# Sequence changes at the interface of a minibinder and a NUDIX hydrolase

The target was a NUDIX hydrolase from Chloroflexota.

Target sequence: MTAGIPVRFVVNTQCAVLRDGKFLVITRGAAVKHASGVLGFPGGKVDSGDEPDSVLESTVRREVLEETGISISEEIEYVRSTAFNLVDGTPVVDVLFLGNYKAGEPRIVDPGEVDGINWMTADEILAHERTPPWLVDQVGAVTRHLRRRNRP

Starting sequence of the 66-residue binder: MAEEIDIEPDANTKISRVPLLDGEGGTLIIRLTRNPDDPDDDEDIAYPVEFFREKDGRVYRLPDPQ

Folding the sequences together gives this model.
């Protein structure tokens, strides 16, 4: 019997990409394994092949580009981390960043994984019927982060 | 009190260091460590994850997120 085995998490990271008062939002594919059909910020899981230095920054930058065709500026800001279990019991840590648009036009690279890409204001996200509760929480976290940053 | 913790990447360790823009400030360090005995699933690799704050030359362990 083995004691002291640490809890292991799938590590996910997401980016609220900001451009001219709007965020880059994807619509998840109808056939994807988790959270199909809902809105979300782009992102993905840390992979075994991801670089060991600045791992979360490089992962989220790669995933945003792969999912949407959008490049983000070098400077990204940490917003928050959350932990939860998937339905099958898998522990997940999600790390949310705020980033700024740099270049590119939104394009769907994998239509099976992404059904849509749109620039949306916080109010538009909060009003959308496909916005899940965790995206509401994420928009709230990003909004609070932006207010802190912008105080004199 | 701050702990003396060596936070450097190695063959089994991945690190992110990001500025904290909360009121306390400093740098958030997120460390992912892969044990070679950990299960290899497709894209669902799982890691022990640790969170630290670095400020004024000192490193503090943080609780896991909620």
């Amino acid at each position: 019997m083995t004691a002291g085995i640490p809890v292991r998490f799938v590590v996910n990271t997401q980016c609220a990409v900001l451009r001219d008062g709007k965020f880059l939002v994807i619509t998840r594919g109808a056939a994807v394994k988790h959270a199909s059909g809902v809105l979300g910020f782009p992102g993905g899981k840390v992979d075994s092949g991801d670089e060991p230095d600045s791992v979360l920054e490089s992962t989220v930058r790669r995933e945003v580009l792969e999912e949407t065709g959008i490049s983000i500026s070098e400077e990204i800001e940490y917003v928050r981390s959350t932990a939860f279990n998937l339905v099958d019991g898998t522990p997940v840590v999600d790390v949310l960043f705020l980033g700024n648009y740099k270049a590119g036009e939104p394009r769907i690279v994998d239509p099976g994984e992404v059904d849509g890409i749109n620039w949306m204001t916080a109010d538009e996200i909060l009003a959308h019927e496909r916005t899940p509760p965790w995206l509401v929480d994420q928009v709230g976290a990003v909004t609070r982060h932006l207010r802190r940053r912008n105080r004199p | 009190m701050a702990e003396e913790i060596d936070i450097e990447p190695d063959a089994n360790t991945k690190i992110s260091r990001v500025p904290l823009l909360d009121g306390e400030g400093g740098t958030l360090i997120i460390r992912l460590t892969r044990n070679p005995d950990d299960p290899d699933d497709d894209e669902d690799i799982a890691y022990p994850v640790e969170f630290f704050r670095e400020k004024d030359g000192r490193v503090y362990r943080l609780p896991d997120p909620q």

All structures and binding effects below are computed, not measured, and experiments might show something different.

## Ile15 to Pro, Glu43 to Asp and Pro65 to Val

Versus the template, here the starting design, the mutant with Ile15 to Pro, Glu43 to Asp and Pro65 to Val was probably a much weaker binder. The template was kept. In it, Ile15 on the binder's first strand paired backbone to backbone with target Pro52, Ser54 and Val55. Glu43, in a loop, came only marginally near target Lys45, and Pro65, near the C-terminus, lay against target Ser81 and Thr82. No reliable placement was predicted for the mutant, so its new contacts are unknown. Proline fits poorly in a paired strand, which may have contributed.

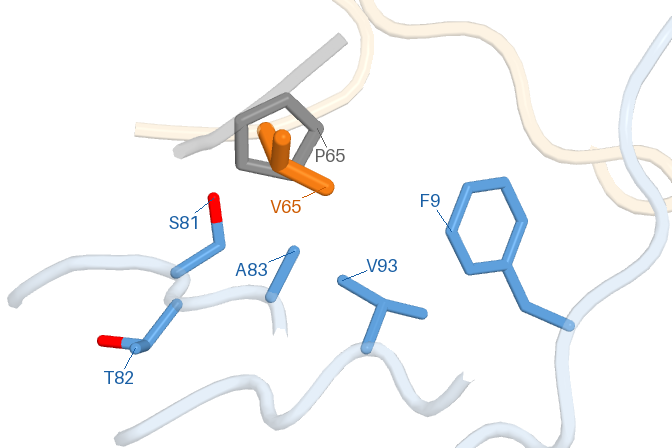
Close-up of Pro65 to Val, with the old side chain in gray, the new one in orange and target residues Phe9, Ser81, Thr82, Ala83 and Val93 in blue. These views use one predicted model apiece and draw its polar contacts as dashes; only those that persist from model to model count as bonds in the text.

## Ile15 to Ala, Leu20 to Asp and Leu32 to Met

What was modeled in this case was Ile15 to Ala with Leu20 to Asp and Leu32 to Met, and together they appeared to impair binding to the target severely. The template stayed as it was. There, Ile15 held its backbone pairing, Leu20 in a loop covered target Tyr78, and Leu32 on the second strand sat against target Val11 and Val46. The mutant's position on the target could not be predicted with confidence. A likely problem was Asp20, which put a charge where a nonpolar side chain had met an aromatic ring.

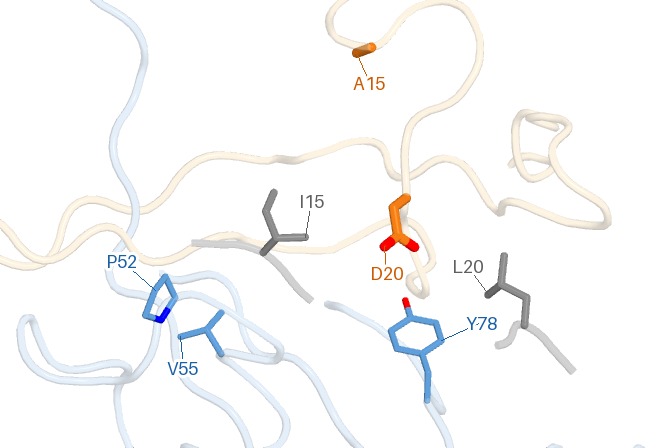
Close-up of Ile15 to Ala and Leu20 to Asp, the mutant laid onto the template's pose, with target residues Pro52, Val55 and Tyr78.

## Ser16 to Trp, Ile30 to Tyr and Leu32 to Val

The modeled complex suggested that Ser16 to Trp, Ile30 to Tyr and Leu32 to Val, versus the template, greatly loosened binding to the target. None was carried forward. On the first strand, the Ser16 side chain had hydrogen-bonded to the backbone of target Val55 and Leu56 and to target Glu57. On the second strand, Ile30 had rested on target Leu56 and Val95, and Leu32 on Val11 and Val46. The new contacts could not be read from the uncertain model. Trp is far larger than Ser, so crowding at position 16 is one plausible cause.

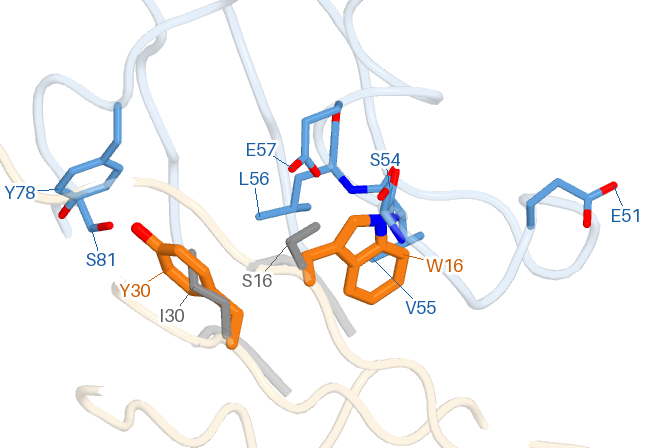
Close-up of Ile30 to Tyr and Ser16 to Trp, the mutant laid onto the template's pose, with target residues Glu51, Ser54, Val55, Leu56, Glu57, Tyr78 and Ser81.

## Ile15 to Leu, Asp38 to Phe and Tyr47 to Phe

Versus the template, the mutant with Ile15 to Leu, Asp38 to Phe and Tyr47 to Phe was probably the weaker binder, and the template was retained. Most contacts survived. Leu15 kept all three backbone pairings, and Phe47, in a loop, kept its backbone bond to target Phe9 and its packing on Val11 and Val46. Binder Ile45 also gained contact with target Asp47. The clearest loss was at loop position 38, where Asp had formed a salt bridge with target Arg8 and Phe only lay against it. Losing that charge pairing may explain part of the decline.

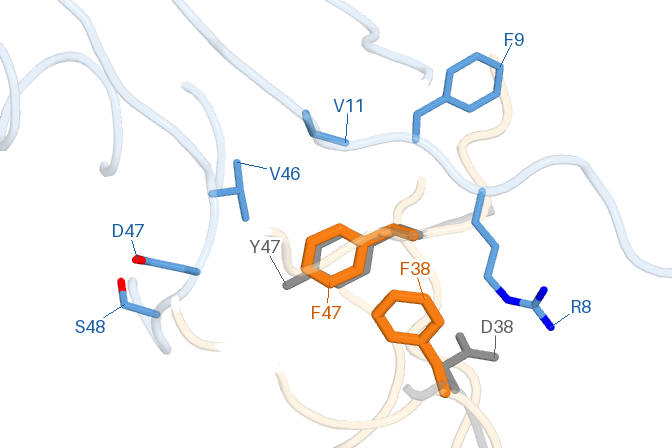
Close-up of Tyr47 to Phe and Asp38 to Phe, with target residues Arg8, Phe9, Val11, Val46, Asp47 and Ser48.

## Lys14 to Glu, Val18 to Thr and Leu32 to Lys

What was modeled in this case was Lys14 to Glu with Val18 to Thr and Leu32 to Lys, and the set appeared to impair binding to the target severely. The template did not change. Its Lys14 side chain, on the first strand, hydrogen-bonded to the backbone of target Ser48 and Asp50 and lay along Pro52 and Val55. Val18, on the same strand, touched target Tyr78, while Leu32 covered Val11 and Val46. The mutant had no dependable pose. Glu14 would have brought a negative charge near acidic Asp50, a probable source of repulsion.

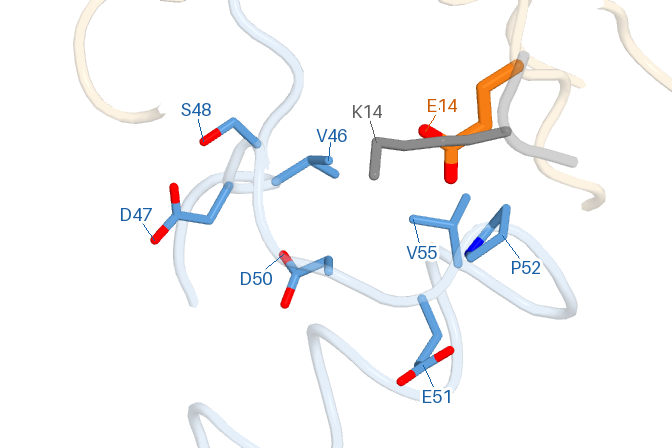
Close-up of Lys14 to Glu, the mutant laid onto the template's pose, with target residues Val46, Asp47, Ser48, Asp50, Glu51, Pro52 and Val55.

## Ile30 to Tyr, Ile45 to Met and Pro65 to Met

The modeled complex suggested that Ile30 to Tyr, Ile45 to Met and Pro65 to Met, versus the template, greatly loosened binding to the target. The template was left unchanged. Ile30 had packed against target Leu56 and Val95 from the second strand. Ile45, in a loop, had only glancing contact with target Phe9, Val10 and Ser48, and Pro65 had lain on Ser81 and Thr82. No trustworthy arrangement emerged for the mutant. Tyr30 is bulkier and more polar than Ile, so it may have fitted poorly beside two aliphatic side chains.

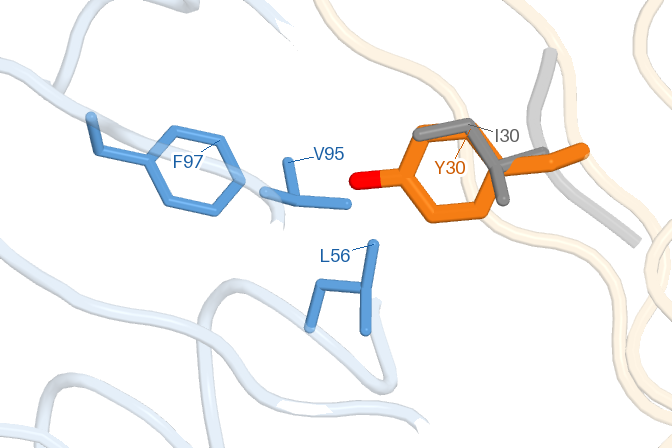
Close-up of Ile30 to Tyr, the mutant laid onto the template's pose, with target residues Leu56, Val95 and Phe97.

## Val18 to Leu, Leu21 to Tyr and Ala46 to Lys

Versus the template, the mutant with Val18 to Leu, Leu21 to Tyr and Ala46 to Lys was probably the stronger binder. All three substitutions entered the new template. On the first strand, Val18 had touched only target Tyr78, whereas Leu18 also reached Glu57 and Phe97. In the next loop, Tyr21 kept Leu21's contacts with Glu77 and His145 and added Arg149. Lys46 kept Ala46's contacts with Arg8 and Phe9 and added Val10. Binder Asp41 replaced Asp38 as the salt-bridge partner of Arg8, and Asp44 packed on Lys45. The larger side chains plausibly helped by covering more of the target, but their separate effects are unknown.

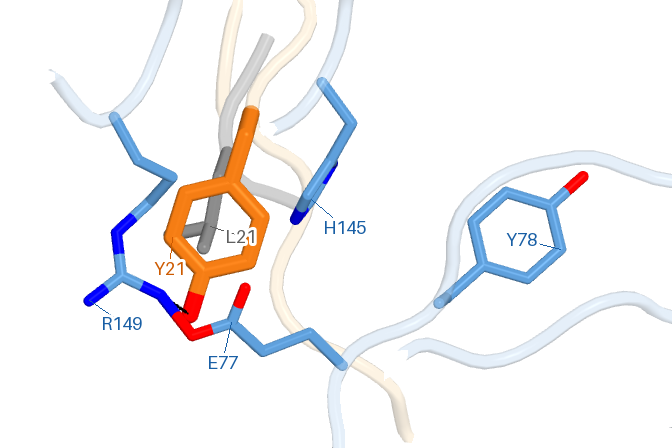
Close-up of Leu21 to Tyr, with target residues Glu77, Tyr78, His145 and Arg149.

## Asp10 to Glu, Lys14 to Ile, Ile15 to Val and Pro65 to Lys

What was modeled in this case was Asp10 to Glu, Lys14 to Ile, Ile15 to Val and Pro65 to Lys, and the combination appeared to impair binding to the target severely. The template was kept. Ile14 still packed on target Pro52 and Val55 but lost the lysine side chain's hydrogen bonds to the backbone of Ser48 and Asp50. Val15 paired only with Ser54, no longer with Pro52 or Val55. Glu10, in the N-terminal loop, lost a marginal contact with Pro52, and Lys65 lost its hold on Ser81 and Thr82. The Asp41 salt bridge to Arg8 and the backbone pairing of binder Gln66 with target Ala83 also vanished, as did an unfavorable approach of binder Arg34 to Arg8. The accumulated losses probably outweighed that relief.

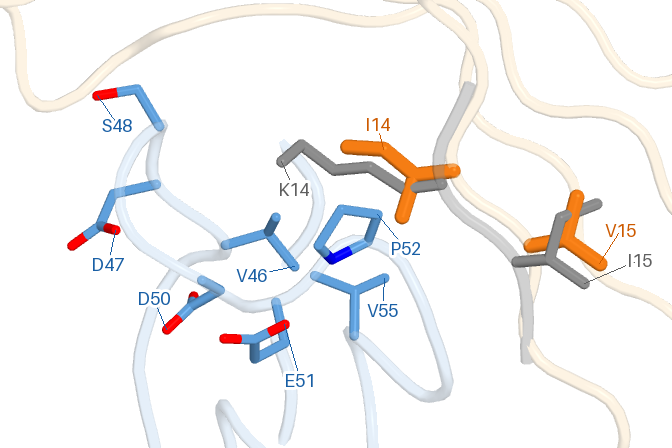
Close-up of Lys14 to Ile and Ile15 to Val, with target residues Val46, Asp47, Ser48, Asp50, Glu51, Pro52 and Val55.

## Leu20 to Met, Tyr47 to Arg and Pro65 to Lys

The modeled complex suggested that Leu20 to Met, Tyr47 to Arg and Pro65 to Lys, versus the template, greatly loosened binding to the target. No substitution was retained. Leu20 had covered Tyr78, Pro65 had met Ser81 and Thr82, and Tyr47 had paired with the backbone of Phe9 while its side chain rested on Val11 and Val46. The mutant's contacts remained unresolved. Arg47 would have placed a positive charge against those two valines, a likely mismatch.

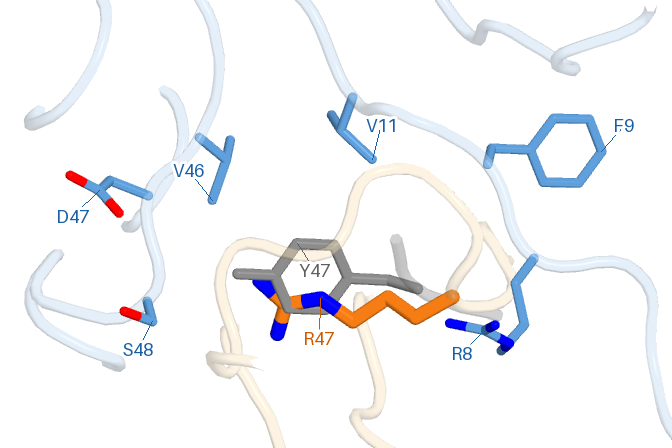
Close-up of Tyr47 to Arg, the mutant laid onto the template's pose, with target residues Arg8, Phe9, Val11, Val46, Asp47 and Ser48.

## Lys14 to Leu, Pro19 to Arg, Asp40 to Pro and Asp44 to Asn

Versus the template, the mutant with Lys14 to Leu, Pro19 to Arg, Asp40 to Pro and Asp44 to Asn was probably the stronger binder, and it became the new template with all four substitutions. Leu14 gave up lysine's hydrogen bonds to the backbone of Ser48 and Asp50 but still packed on Pro52 and Val55. Arg19, at the end of the first strand, stayed at the margin of Tyr78, as Pro19 had. In the loops, the backbone of Pro40 bonded to Ser48, and that of Glu43 to Lys45. Asn44 exchanged a salt bridge with Lys45 for a hydrogen bond and lost contact with Val10. The Asp41 salt bridge to Arg8 disappeared, along with Arg34's close approach to Arg8 and Pro48's contact with Pro6. Nonpolar Leu14 may suit Pro52 and Val55, although the contacts do not isolate its contribution.

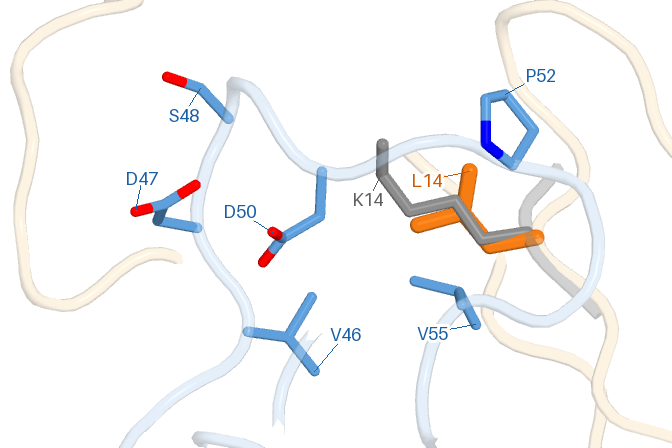
Close-up of Lys14 to Leu, with target residues Val46, Asp47, Ser48, Asp50, Pro52 and Val55.

## Ser16 to Leu, Leu32 to Met, Tyr47 to Trp and Phe51 to Ala

What was modeled in this case was Ser16 to Leu, Leu32 to Met, Tyr47 to Trp and Phe51 to Ala, and the group appeared to impair binding to the target severely. The template was unchanged. It relied on Ser16 for hydrogen bonds to Val55, Leu56 and Glu57, on Leu32 and Tyr47 for cover over Val11 and Val46, and on Phe51, on the third strand, for contact with Ser81. The model gave no reliable replacement contacts. Leu16 cannot form side-chain hydrogen bonds, so that loss may have mattered.

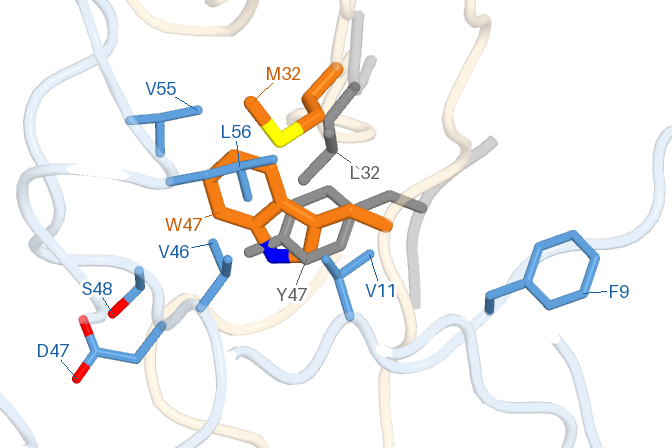
Close-up of Tyr47 to Trp and Leu32 to Met, the mutant laid onto the template's pose, with target residues Phe9, Val11, Val46, Asp47, Ser48, Val55 and Leu56.

## Ile15 to Met, Arg17 to Lys, Leu28 to Ile and Tyr47 to Ser

The modeled complex suggested that Ile15 to Met, Arg17 to Lys, Leu28 to Ile and Tyr47 to Ser, versus the template, greatly loosened binding to the target. The template stood. Ile15 had supplied backbone pairing, Arg17 on the same strand had come only marginally near Glu57, and Leu28 on the second strand had packed on Tyr78. Tyr47 had joined Phe9, Val11 and Val46. The mutant could not be placed confidently. Ser47 is small and polar, and probably could not replace the tyrosine's cover over the valines.

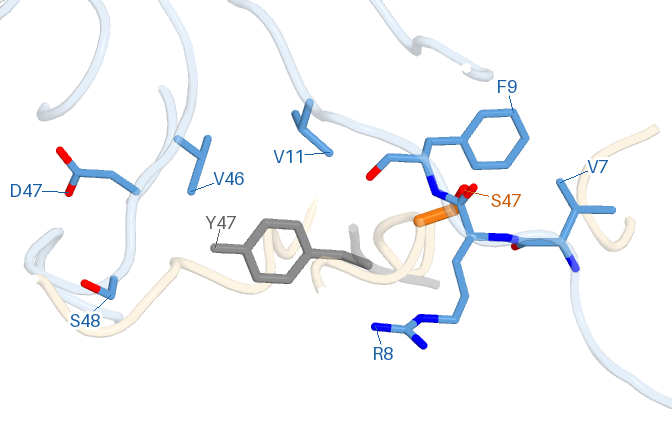
Close-up of Tyr47 to Ser, the mutant laid onto the template's pose, with target residues Val7, Arg8, Phe9, Val11, Val46, Asp47 and Ser48.

## Ala11 to Ile, Lys46 to Pro and Pro65 to Val

Versus the template, the mutant with Ala11 to Ile, Lys46 to Pro and Pro65 to Val was probably a much weaker binder, and the template was retained. Ala11, in the N-terminal loop, had made slight contact with Pro52, and Pro65 had lain on Ser81 and Thr82. The backbone of Lys46 had bonded to Arg8, while its side chain ran along Arg8, Phe9 and Val10. The mutant's own contacts were too uncertain to describe. Pro46 is shorter and stiffer than Lys, and may have lost much of that cover.

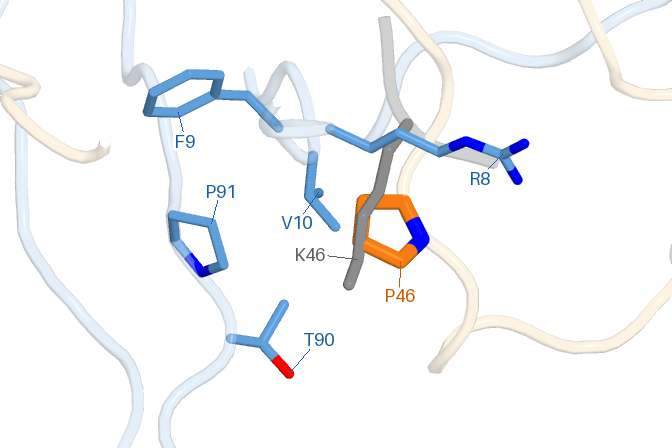
Close-up of Lys46 to Pro, with target residues Arg8, Phe9, Val10, Thr90 and Pro91.

## Leu14 to Lys, Tyr21 to Leu and Pro48 to Arg

What was modeled in this case was Leu14 to Lys, Tyr21 to Leu and Pro48 to Arg, and together they appeared to impair binding to the target. The template therefore kept Leu14, Tyr21 and Pro48. Lys14 regained side-chain hydrogen bonds to the backbone of Ser48 and Asp50, added one to Asp47, and still packed on Pro52 and Val55. Leu21 held Glu77 and His145 but lost Arg149. In the loop before the third strand, Arg48 touched Pro6 instead of Arg8. The backbone of binder Thr33 gained a bond to Arg8, while Pro9 lost Asp53 and Glu43 lost its backbone bond to Lys45. The extra lysine bonds evidently did not compensate for the other changes.

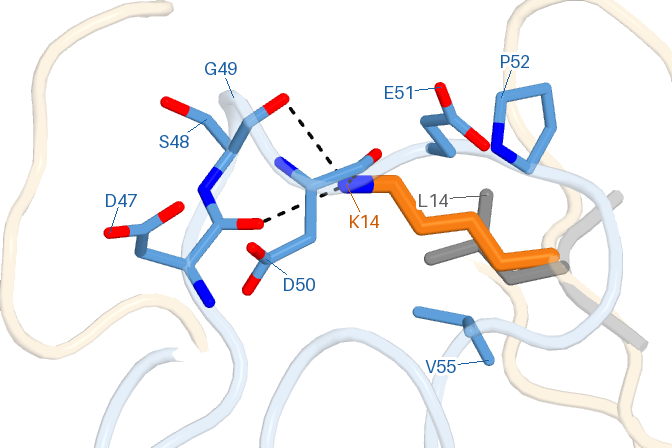
Close-up of Leu14 to Lys, with target residues Asp47, Ser48, Gly49, Asp50, Glu51, Pro52 and Val55.

## Ile15 to Leu, Ile45 to Leu and Tyr47 to Glu

The modeled complex suggested that Ile15 to Leu, Ile45 to Leu and Tyr47 to Glu, versus the template, greatly loosened binding to the target. The template was not altered. Its Ile15 paired with Pro52, Ser54 and Val55, its Ile45 packed on Ser48, and its Tyr47 engaged Phe9, Val11 and Val46. The mutant's contacts could not be established. Glu47 would have set a negative charge against nonpolar valines, which probably counted against it.

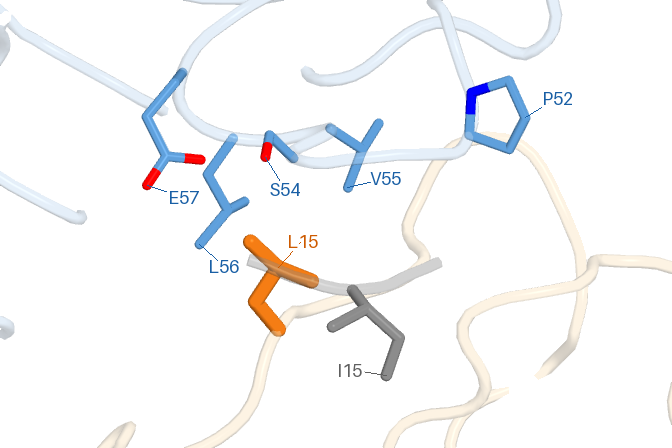
Close-up of Ile15 to Leu, with target residues Pro52, Ser54, Val55, Leu56 and Glu57.

## Asp10 to Trp, Ile15 to Leu, Ile45 to Gln and Lys46 to Tyr

Versus the template, the mutant with Asp10 to Trp, Ile15 to Leu, Ile45 to Gln and Lys46 to Tyr was probably a much weaker binder, and nothing was carried forward. Asp10 had made only slight contact with Pro52, Ile15 had paired along the first strand, Ile45 had packed on Ser48, and Lys46 had covered Arg8, Phe9 and Val10. Without a dependable pose, the contacts do not show which replacement was most harmful. Gln45 is more polar than Ile, a possible disadvantage.

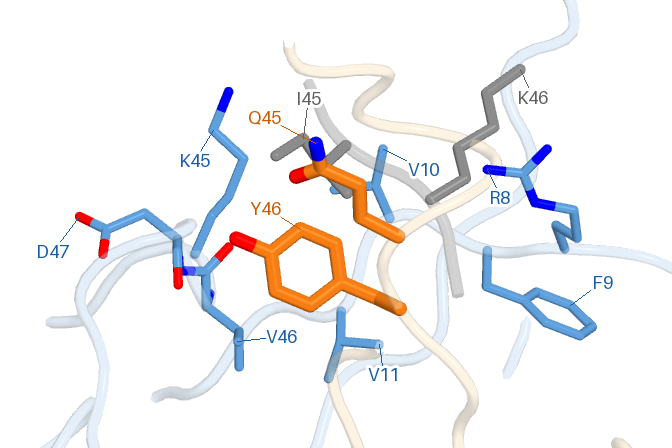
Close-up of Lys46 to Tyr and Ile45 to Gln, the mutant laid onto the template's pose, with target residues Arg8, Phe9, Val10, Val11, Lys45, Val46 and Asp47.

## The best design

The best design was the last template, carrying Lys14 to Leu, Val18 to Leu, Pro19 to Arg, Leu21 to Tyr, Asp40 to Pro, Asp44 to Asn and Ala46 to Lys. It was predicted to bind much more strongly than the starting design.

Final binder sequence: MAEEIDIEPDANTLISRLRLYDGEGGTLIIRLTRNPDDPPDDENIKYPVEFFREKDGRVYRLPDPQ

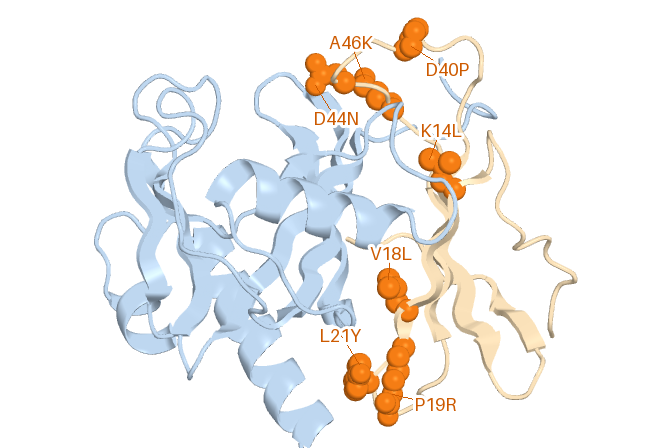
The whole final complex, with the target in pale blue, the binder in pale orange and the side chains that differ from the start shown as orange spheres.

## What this target wants from a binder

The predictions favored a first strand with Ile15 paired to target Pro52, Ser54 and Val55, and Ser16 hydrogen-bonded near Val55, Leu56 and Glu57. Every mutant altered at either position fared worse, though always alongside other substitutions. Leu14 and Leu18 appeared in improved designs, so nonpolar side chains seem suitable there. Position 14 remains uncertain: Ile failed within one combination, and Lys was acceptable at the start.

Nonpolar Leu20, Leu28, Ile30 and Leu32 suited the surface formed by Tyr78, Leu56, Val95, Val11 and Val46, and no tested replacement there helped. Tyr21 and Lys46 are favored for their broader reach, toward Arg149 and Val10 respectively. Tyr47 is best kept: Phe preserved its contacts in a weaker mutant, while Arg, Trp, Ser and Glu all appeared in much weaker ones. Pro65 also has no successful replacement.

The predictions advise against charges facing the valines or Tyr78, acidic side chains near Asp50, and bulky residues at position 16. Because substitutions were combined, these remain cautions about positions, not proof of individual effects.